Minibinder design against a Rhodanobacteraceae DUF306 domain-containing protein

The target is a DUF306 domain-containing protein from Rhodanobacteraceae.

Target sequence: MRIHLLLFTLALAACTTAPVPPAHAAATVADSSNASTWPATLARYHWQLHDAVDSHGQRLDALFGLPDRPLQLDFADGRVRVRNACNNMGGSFLIVEDHLVVASMMHTMMACHDQTLMQRETTISNLLQSRPTLILSTIGNAPSLTLASDDGHTLTFTGNPVTETH

Starting binder sequence: VLDLLKKYTKYKKDGKNYYYFKNDEFPLLFRVDSDDDDDDILEDALDFIYWIFVKDGEDPSKYKVV

Predicted complex (target, then binder):
């Protein structure tokens, strides 16, 4: 006869699984969504270098030799360009999962009068071609881009909005 | 003119292809993680030259090596 009903009333205590899983999930889904959305987000900002350290936490001083002209990355039309270096450098990019993929870097070959500028160019070119992990955030106080290589170099950029002209 | 971009030196080091393009106004160096053929790399080089010197209007005389 009535068994029970009552057996299923236990279910209520379980109603606490709450998760909000997160949003969340948006981060996980972001693997394929990254390839479709991150290029446009990257293109909205000039990404000026804010911090850079090696695997031991030592600052990569060569990247900061011109404090009035911080190293900058610009993304547009599927291409990344390095600004405020001695030579022009850039290449096509893809987003693969959470990695930035630059299969080729092209650059002019001007003799740089400052050895720090030459070291800056070598360091950023190698990082971009290392398939670094890309961490992109536009939430909070300021847009932020972090590139982290497997050998432990970590570069953090602050985004400044691009002034568009139509 | 385009014949200058067809003249390049290629070598391989550490699994990467290096292409050196040289002309009277500026040298161009780029690196590729290899698996594309030379026509794809040449198109990328032409796009890069167009992007810098035509779209951005950079002065090529700044890149003359002496």
């Amino acid at each position: 006869m009535r068994i029970h009903l009552l057996l299923f009333t236990l279910a209520l205590a379980a109603c606490t699984t709450a998760p909000v899983p997160p949003a969340h999930a948006a981060a996980t889904v972001a693997d394929s969504s990254n390839a479709s959305t991150w290029p446009a987000t990257l293109a909205r900002y000039h990404w000026q270098l804010h911090d850079a350290v090696d695997s031991h936490g030592q600052r990569l001083d060569a990247l900061f030799g011109l404090p009035d002209r911080p190293l900058q990355l610009d993304f547009a039309d599927g291409r990344v360009r390095v600004r405020n270096a001695c030579n022009n450098m850039g290449g096509s990019f893809l987003i693969v999962e959470d990695h930035l993929v630059v299969a080729s870097m092209m650059h002019t070959m001007m003799a740089c009068h400052d050895q720090t500028l030459m070291q800056r160019e070598t360091t950023i070119s190698n990082l971009l071609q290392s398939r670094p992990t890309l961490i992109l955030s536009t939430i909070g106080n300021a847009p932020s881009l972090t590139l982290a290589s497997d050998d432990g170099h970590t570069l953090t950029f602050t985004g400044n909005p691009v002034t568009e002209t139509h | 003119v385009l014949d200058l971009l067809k003249k390049y030196t290629k070598y391989k080091k550490d699994g990467k292809n290096y292409y050196y393009f040289k002309n009277d106004e500026f040298p161009l160096l780029f690196r590729v993680d290899s698996d594309d053929d030379d026509d794809d790399i040449l198109e990328d080089a032409l796009d890069f030259i167009y992007w810098i010197f035509v779209k951005d209007g950079e002065d090529p005389s700044k890149y003359k090596v002496v």

All structures and changes in binding described here are computed predictions, not measurements.

Round 1 mutates aspartate 36 to leucine in a binder loop, and the result is superior to the starting design by the score. The aspartate has no steady partner, whereas the leucine rests against target Ala103, probably a better match for that small nonpolar side chain. Binder Phe30 also gains packing with target Thr108, and binder Arg31 and Ser34 form hydrogen bonds to target His107 and the Ala103 backbone, respectively. This design becomes the parent, the basis for subsequent mutations.

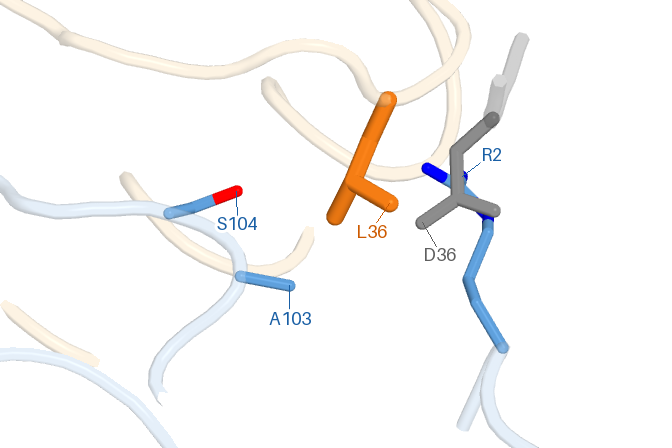
Aspartate 36 to leucine near target Ala103 and Ser104, with the old side chain gray, the new one orange and target residues blue. The close-ups each come from a single predicted structure, whose polar contacts are dashed; the text goes by what most predictions agree on, which may be fewer bonds.

Round 2 changes tryptophan 51 to tyrosine in the binder's second helix. By the score, it is inferior to the parent. Tryptophan spreads across target Arg79, Val80 and Arg81, while the smaller ring reaches only Arg79. The reduced coverage may be the cost, along with contacts lost at target His107 and Ser104. Trp51 stays.

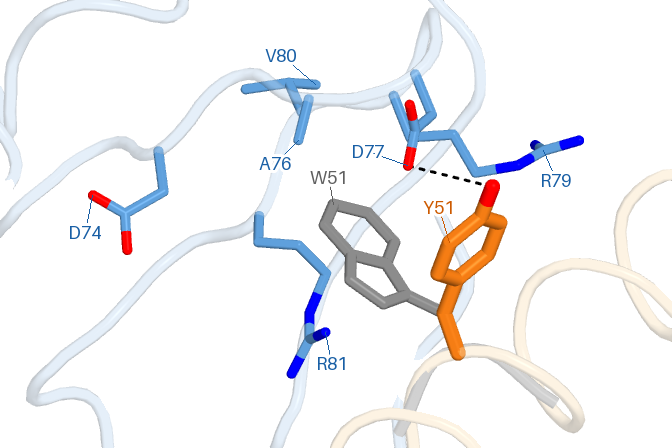
Tryptophan 51 to tyrosine, with target Arg79, Val80 and Arg81.

Round 3 tries tryptophan 51 to aspartate and comes out about level with the parent. The ring's packing gives way to a salt bridge with target Arg79, and hydrogen bonds appear elsewhere to target Ser92 and Asn88. Charge pairing may compensate for the lost surface in a way that tyrosine cannot. The mutation is not carried forward.

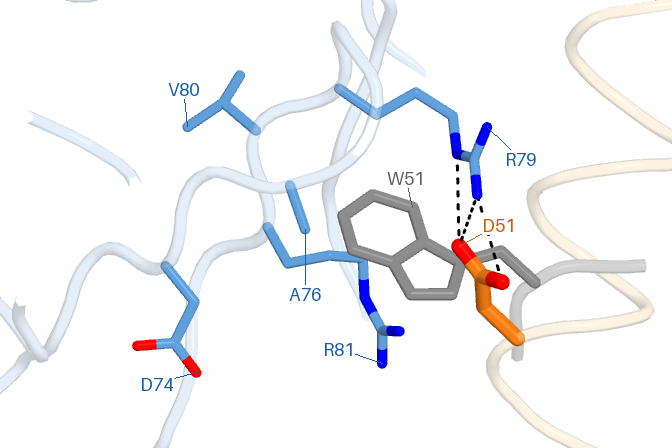
Tryptophan 51 to aspartate, with target Arg79, Val80 and Arg81.

Round 4, isoleucine 41 to glutamine in the binder's second helix, proves superior by the score. Neither side chain holds a steady contact with the target, and the gain at the interface is packing between binder Ile52 and target Arg81. The contacts at position 41 do not explain the result. Gln41 joins Leu36 in the parent.

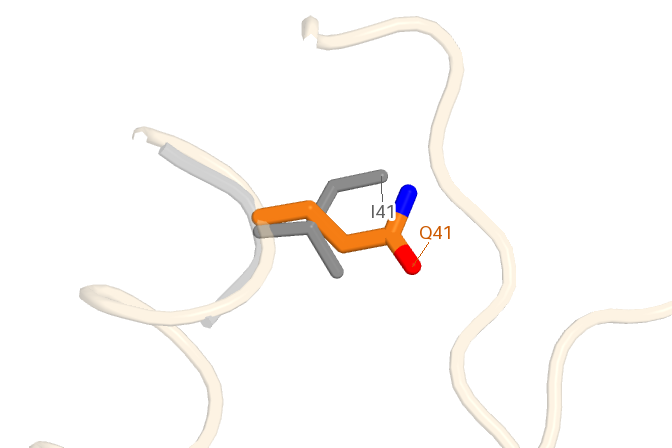
Isoleucine 41 to glutamine, with the old binder laid onto the new pose and no target residue near enough to draw.

In round 5, mutating isoleucine 52 to tryptophan on the same helix gives a design that is inferior by the score. Isoleucine lies against target Arg81 and Asn88, but tryptophan keeps only Asn88. Hydrogen bonds to target Ser104, His107 and Gln129 also disappear, suggesting that the bulky ring shifts the binder. The parent keeps Ile52.

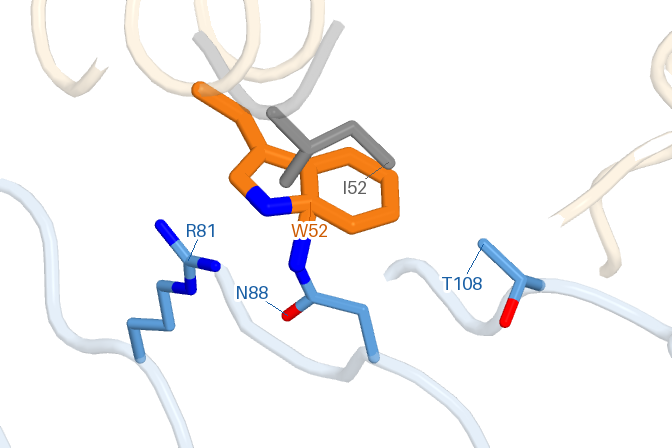
Isoleucine 52 to tryptophan, beside target Arg81, Asn88 and Thr108.

Round 6 takes aspartate 47 to alanine, also on that helix, and the score marks it as inferior. A salt bridge with target Arg79 becomes simple packing. Binder Asp44 pairs with the arginine instead, but the backbone hydrogen bond between binder Leu29 and target Met109 is lost. Arg79 seems better served by an acid at position 47, and Asp47 remains.

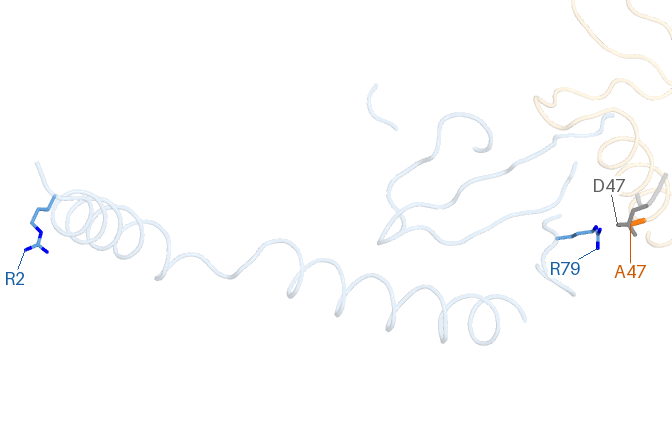
Aspartate 47 to alanine, with target Arg2 and Arg79.

Round 7 mutates aspartate 33 to asparagine in the binder's third strand. The variant is far inferior by the score and is dropped. Both residues pair with the backbone of target Met105 and hydrogen-bond to target Gln129, but asparagine no longer packs against His107 or Gln129. Hydrogen bonds from binder Leu29, Arg31 and Ser34 go too. Since the two side chains are similar in size, the carboxylate may be what helps seat this strand.

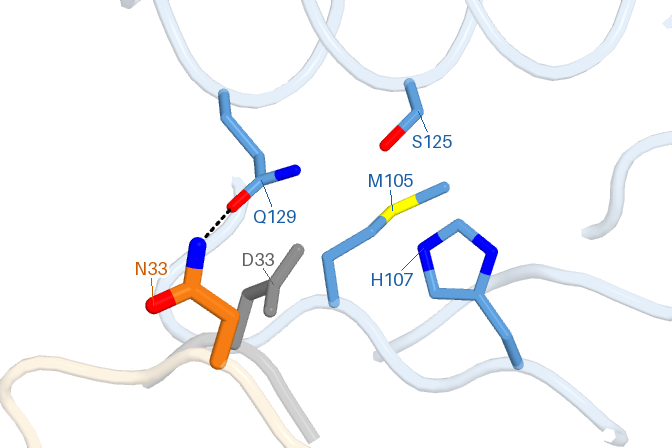
Aspartate 33 to asparagine, among target Met105, His107, Ser125 and Gln129.

Round 8 changes lysine 62 to serine in a loop near the binder's C terminus and is inferior by the score. Either residue only grazes target Met110. Elsewhere, a hydrogen bond to target Ser104 is lost and others form to Ser92 and Asn88, but the same exchange accompanies a level result in round 3, so the cause is unclear. Lys62 is retained.

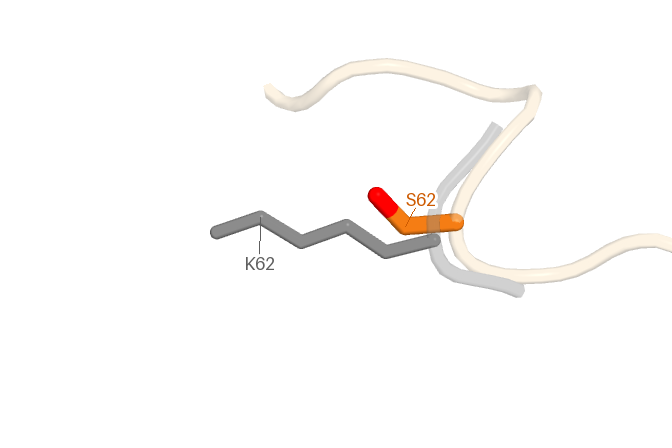
Lysine 62 to serine, with no target residue close enough to show.

Serine 34 to glutamine, in the loop after the binder's third strand, leaves round 9 far inferior by the score. Serine hydrogen-bonds to target Ser104, while glutamine still touches that residue but bonds to the Ala103 backbone. Binder Leu36 loses its contact with target Ala103, and hydrogen bonds from binder Arg31 and Asp44 break. The longer side chain plausibly displaces the loop, and the parent keeps Ser34.

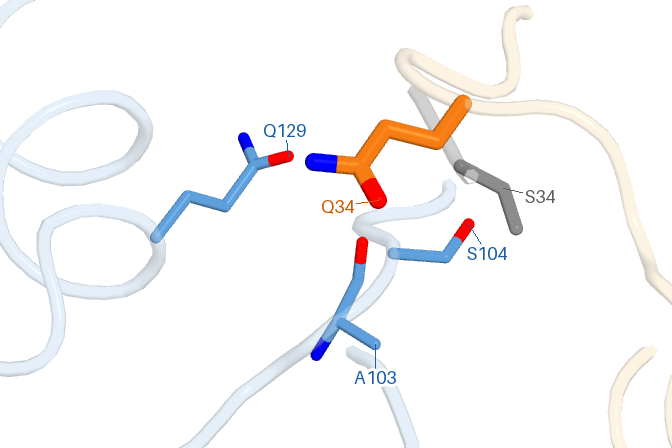
Serine 34 to glutamine, near target Ala103, Ser104 and Gln129.

Round 10 mutates tyrosine 18 to isoleucine in the binder's second strand. By the score it is inferior by a wide margin, and Tyr18 stays. Both side chains lean on target Met109, so the direct contact does not account for the gap. Losses at target Val80, Ser104 and His107 suggest that replacing the flat ring with a branched side chain alters how the binder sits.

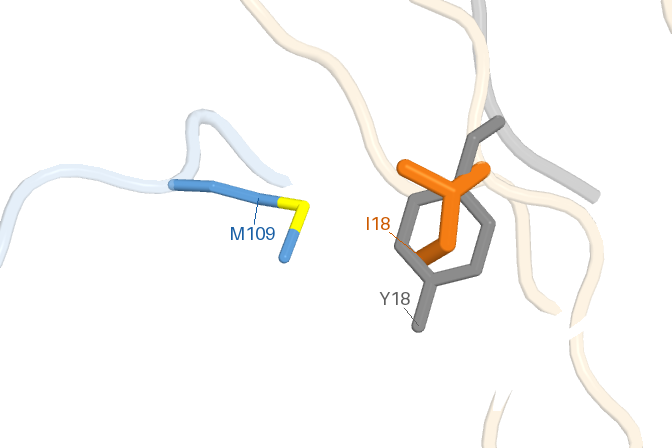
Tyrosine 18 to isoleucine, next to target Met109.

Round 11, phenylalanine 30 to tryptophan in the binder's third strand, is far inferior by the score. Phenylalanine touches target Thr108, and tryptophan extends that packing to Met106 and His107. However, binder Asp33 loses its hydrogen bond to target Gln129, and the backbone of binder Arg31 loses one to target His107. The extra bulk probably disturbs these neighbours, and the mutation is set aside.

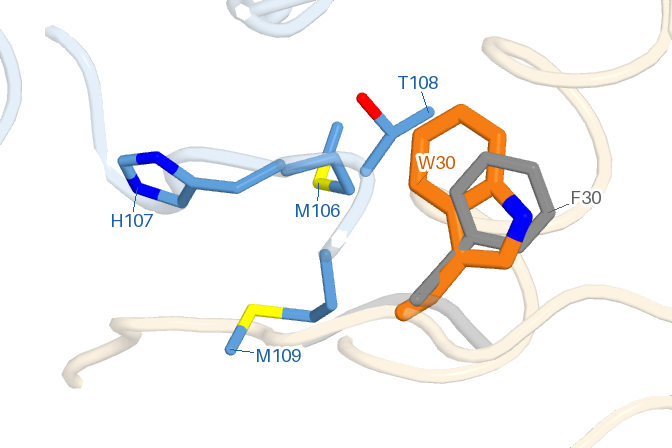
Phenylalanine 30 to tryptophan, along target Met106, His107, Thr108 and Met109.

Round 12 changes glutamate 43 to asparagine in the binder's second helix, leaving the score essentially unchanged. Neither residue engages the target steadily, and no other contact changes. The charge here appears dispensable, though the parent continues with Glu43.

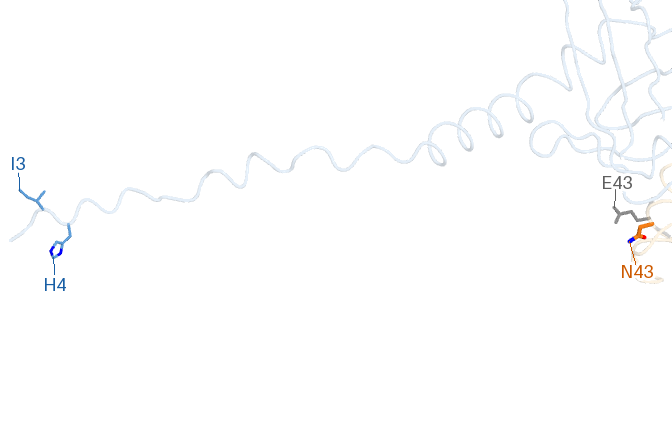
Glutamate 43 to asparagine, with target Ile3 and His4.

Round 13 returns leucine 36 to aspartate, and the score finds it far inferior to the parent. Packing against target Ala103 vanishes, as do hydrogen bonds from binder Arg31, Asp33 and Ser34. This agrees with round 1 and suggests that leucine helps organise the loop and adjoining strand. Leu36 is kept.

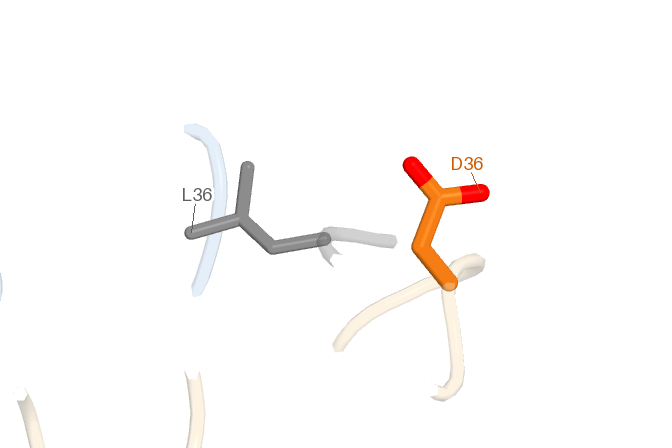
Leucine 36 to aspartate, with the old binder laid onto the new pose and no target residue within drawing range.

Round 14 mutates alanine 45 to leucine in the binder's second helix, yielding a design superior by the score. Alanine hardly reaches target Met106, whereas leucine settles against it, likely adding useful hydrophobic contact with the flexible methionine. The gain comes even though binder Tyr18, Leu36 and Trp51 lose their packing with target Met109, Ala103 and Val80, respectively. Leu45 enters the parent.

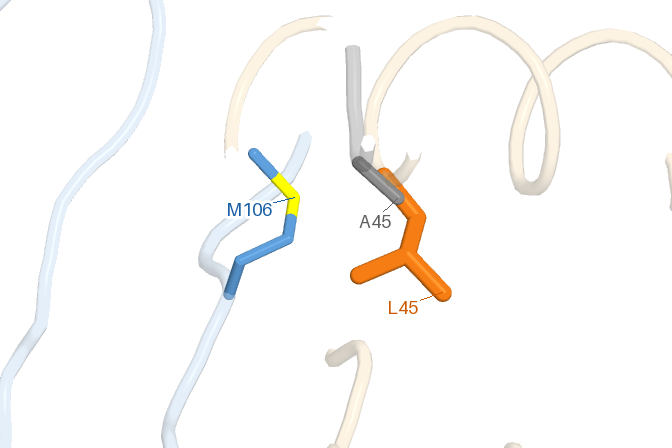
Alanine 45 to leucine, beside target Met106.

In round 15, leucine 29 to tyrosine in the binder's third strand is inferior by the score. Both side chains lie against target Met109, but only the leucine design keeps the backbone hydrogen bond with it. Binder Tyr18 regains contact with that methionine, which apparently does not make up for the lost strand pairing. Leu29 remains.

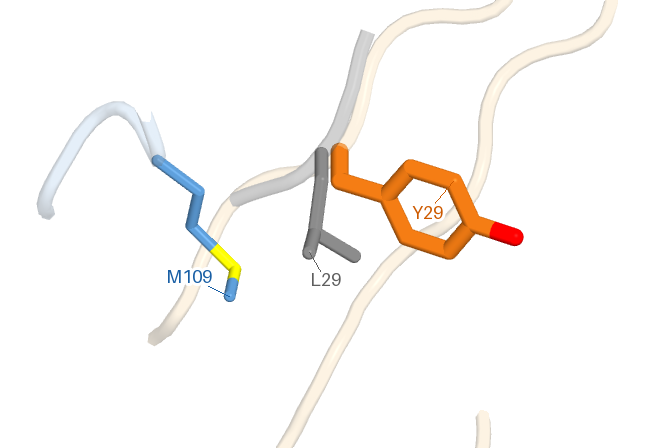
Leucine 29 to tyrosine, beside target Met109.

Round 16 takes aspartate 56 to glutamate in the binder's second helix and is on a par with the parent. Aspartate forms a salt bridge with target Arg81, and the longer glutamate also reaches Arg83. The added pairing brings no clear benefit, perhaps because it restrains a more flexible side chain. Asp56 stays.

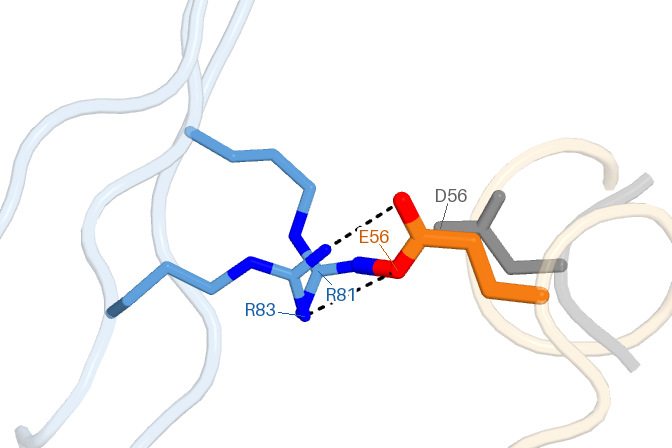
Aspartate 56 to glutamate, with target Arg81 and Arg83.

The best design overall comes from round 14 and combines aspartate 36 to leucine, isoleucine 41 to glutamine and alanine 45 to leucine. It is far superior to the start by the score, and its interface is predicted with confidence.

Final binder sequence: VLDLLKKYTKYKKDGKNYYYFKNDEFPLLFRVDSDLDDDDQLEDLLDFIYWIFVKDGEDPSKYKVV

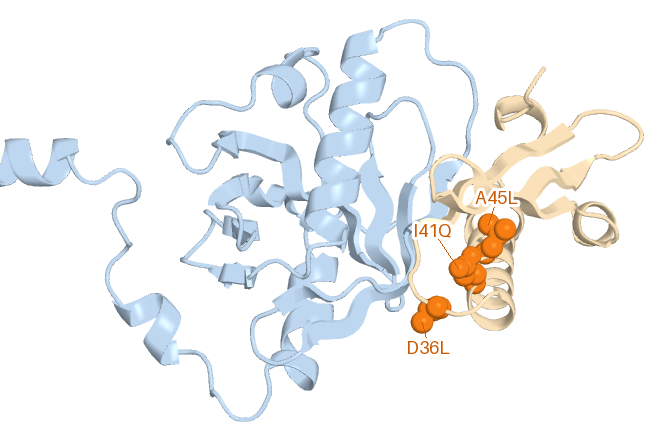
The whole final complex, with the target pale blue, the binder pale orange and the side chains that differ from the start as orange spheres.

The predictions favor a binder that pairs a strand with the target's Met105 to Met109 segment. Binder Leu29, Arg31 and Asp33 supply the backbone pairing, with an acid preferred at position 33, near target His107 and Gln129, and a short hydroxyl side chain at 34 for target Ser104. Every large setback involves losing a hydrogen bond from the backbone of binder Arg31 to target His107, although that does not establish cause. Leucine is favored over aspartate at binder position 36, despite its direct contact being absent from the final model, and glutamine over isoleucine at 41.

On the binder's helix, the modelled interface calls for hydrophobic side chains around target Met106 and Asn88, supplied by Leu45, Phe48 and Ile52. Target Arg79 and Arg81 are met by binder Asp47 and Asp56, and by either a broad tryptophan ring or an aspartate at 51. Binder Lys55 pairs with target Asp77, but like Phe48 it is untested by mutation. The predictions argue against larger aromatics at binder positions 29, 30 and 52, glutamine at 34, tyrosine at 51, and removing the charge at 33 or 47. They also favor keeping binder Tyr18 and Lys62, for reasons the contacts leave open.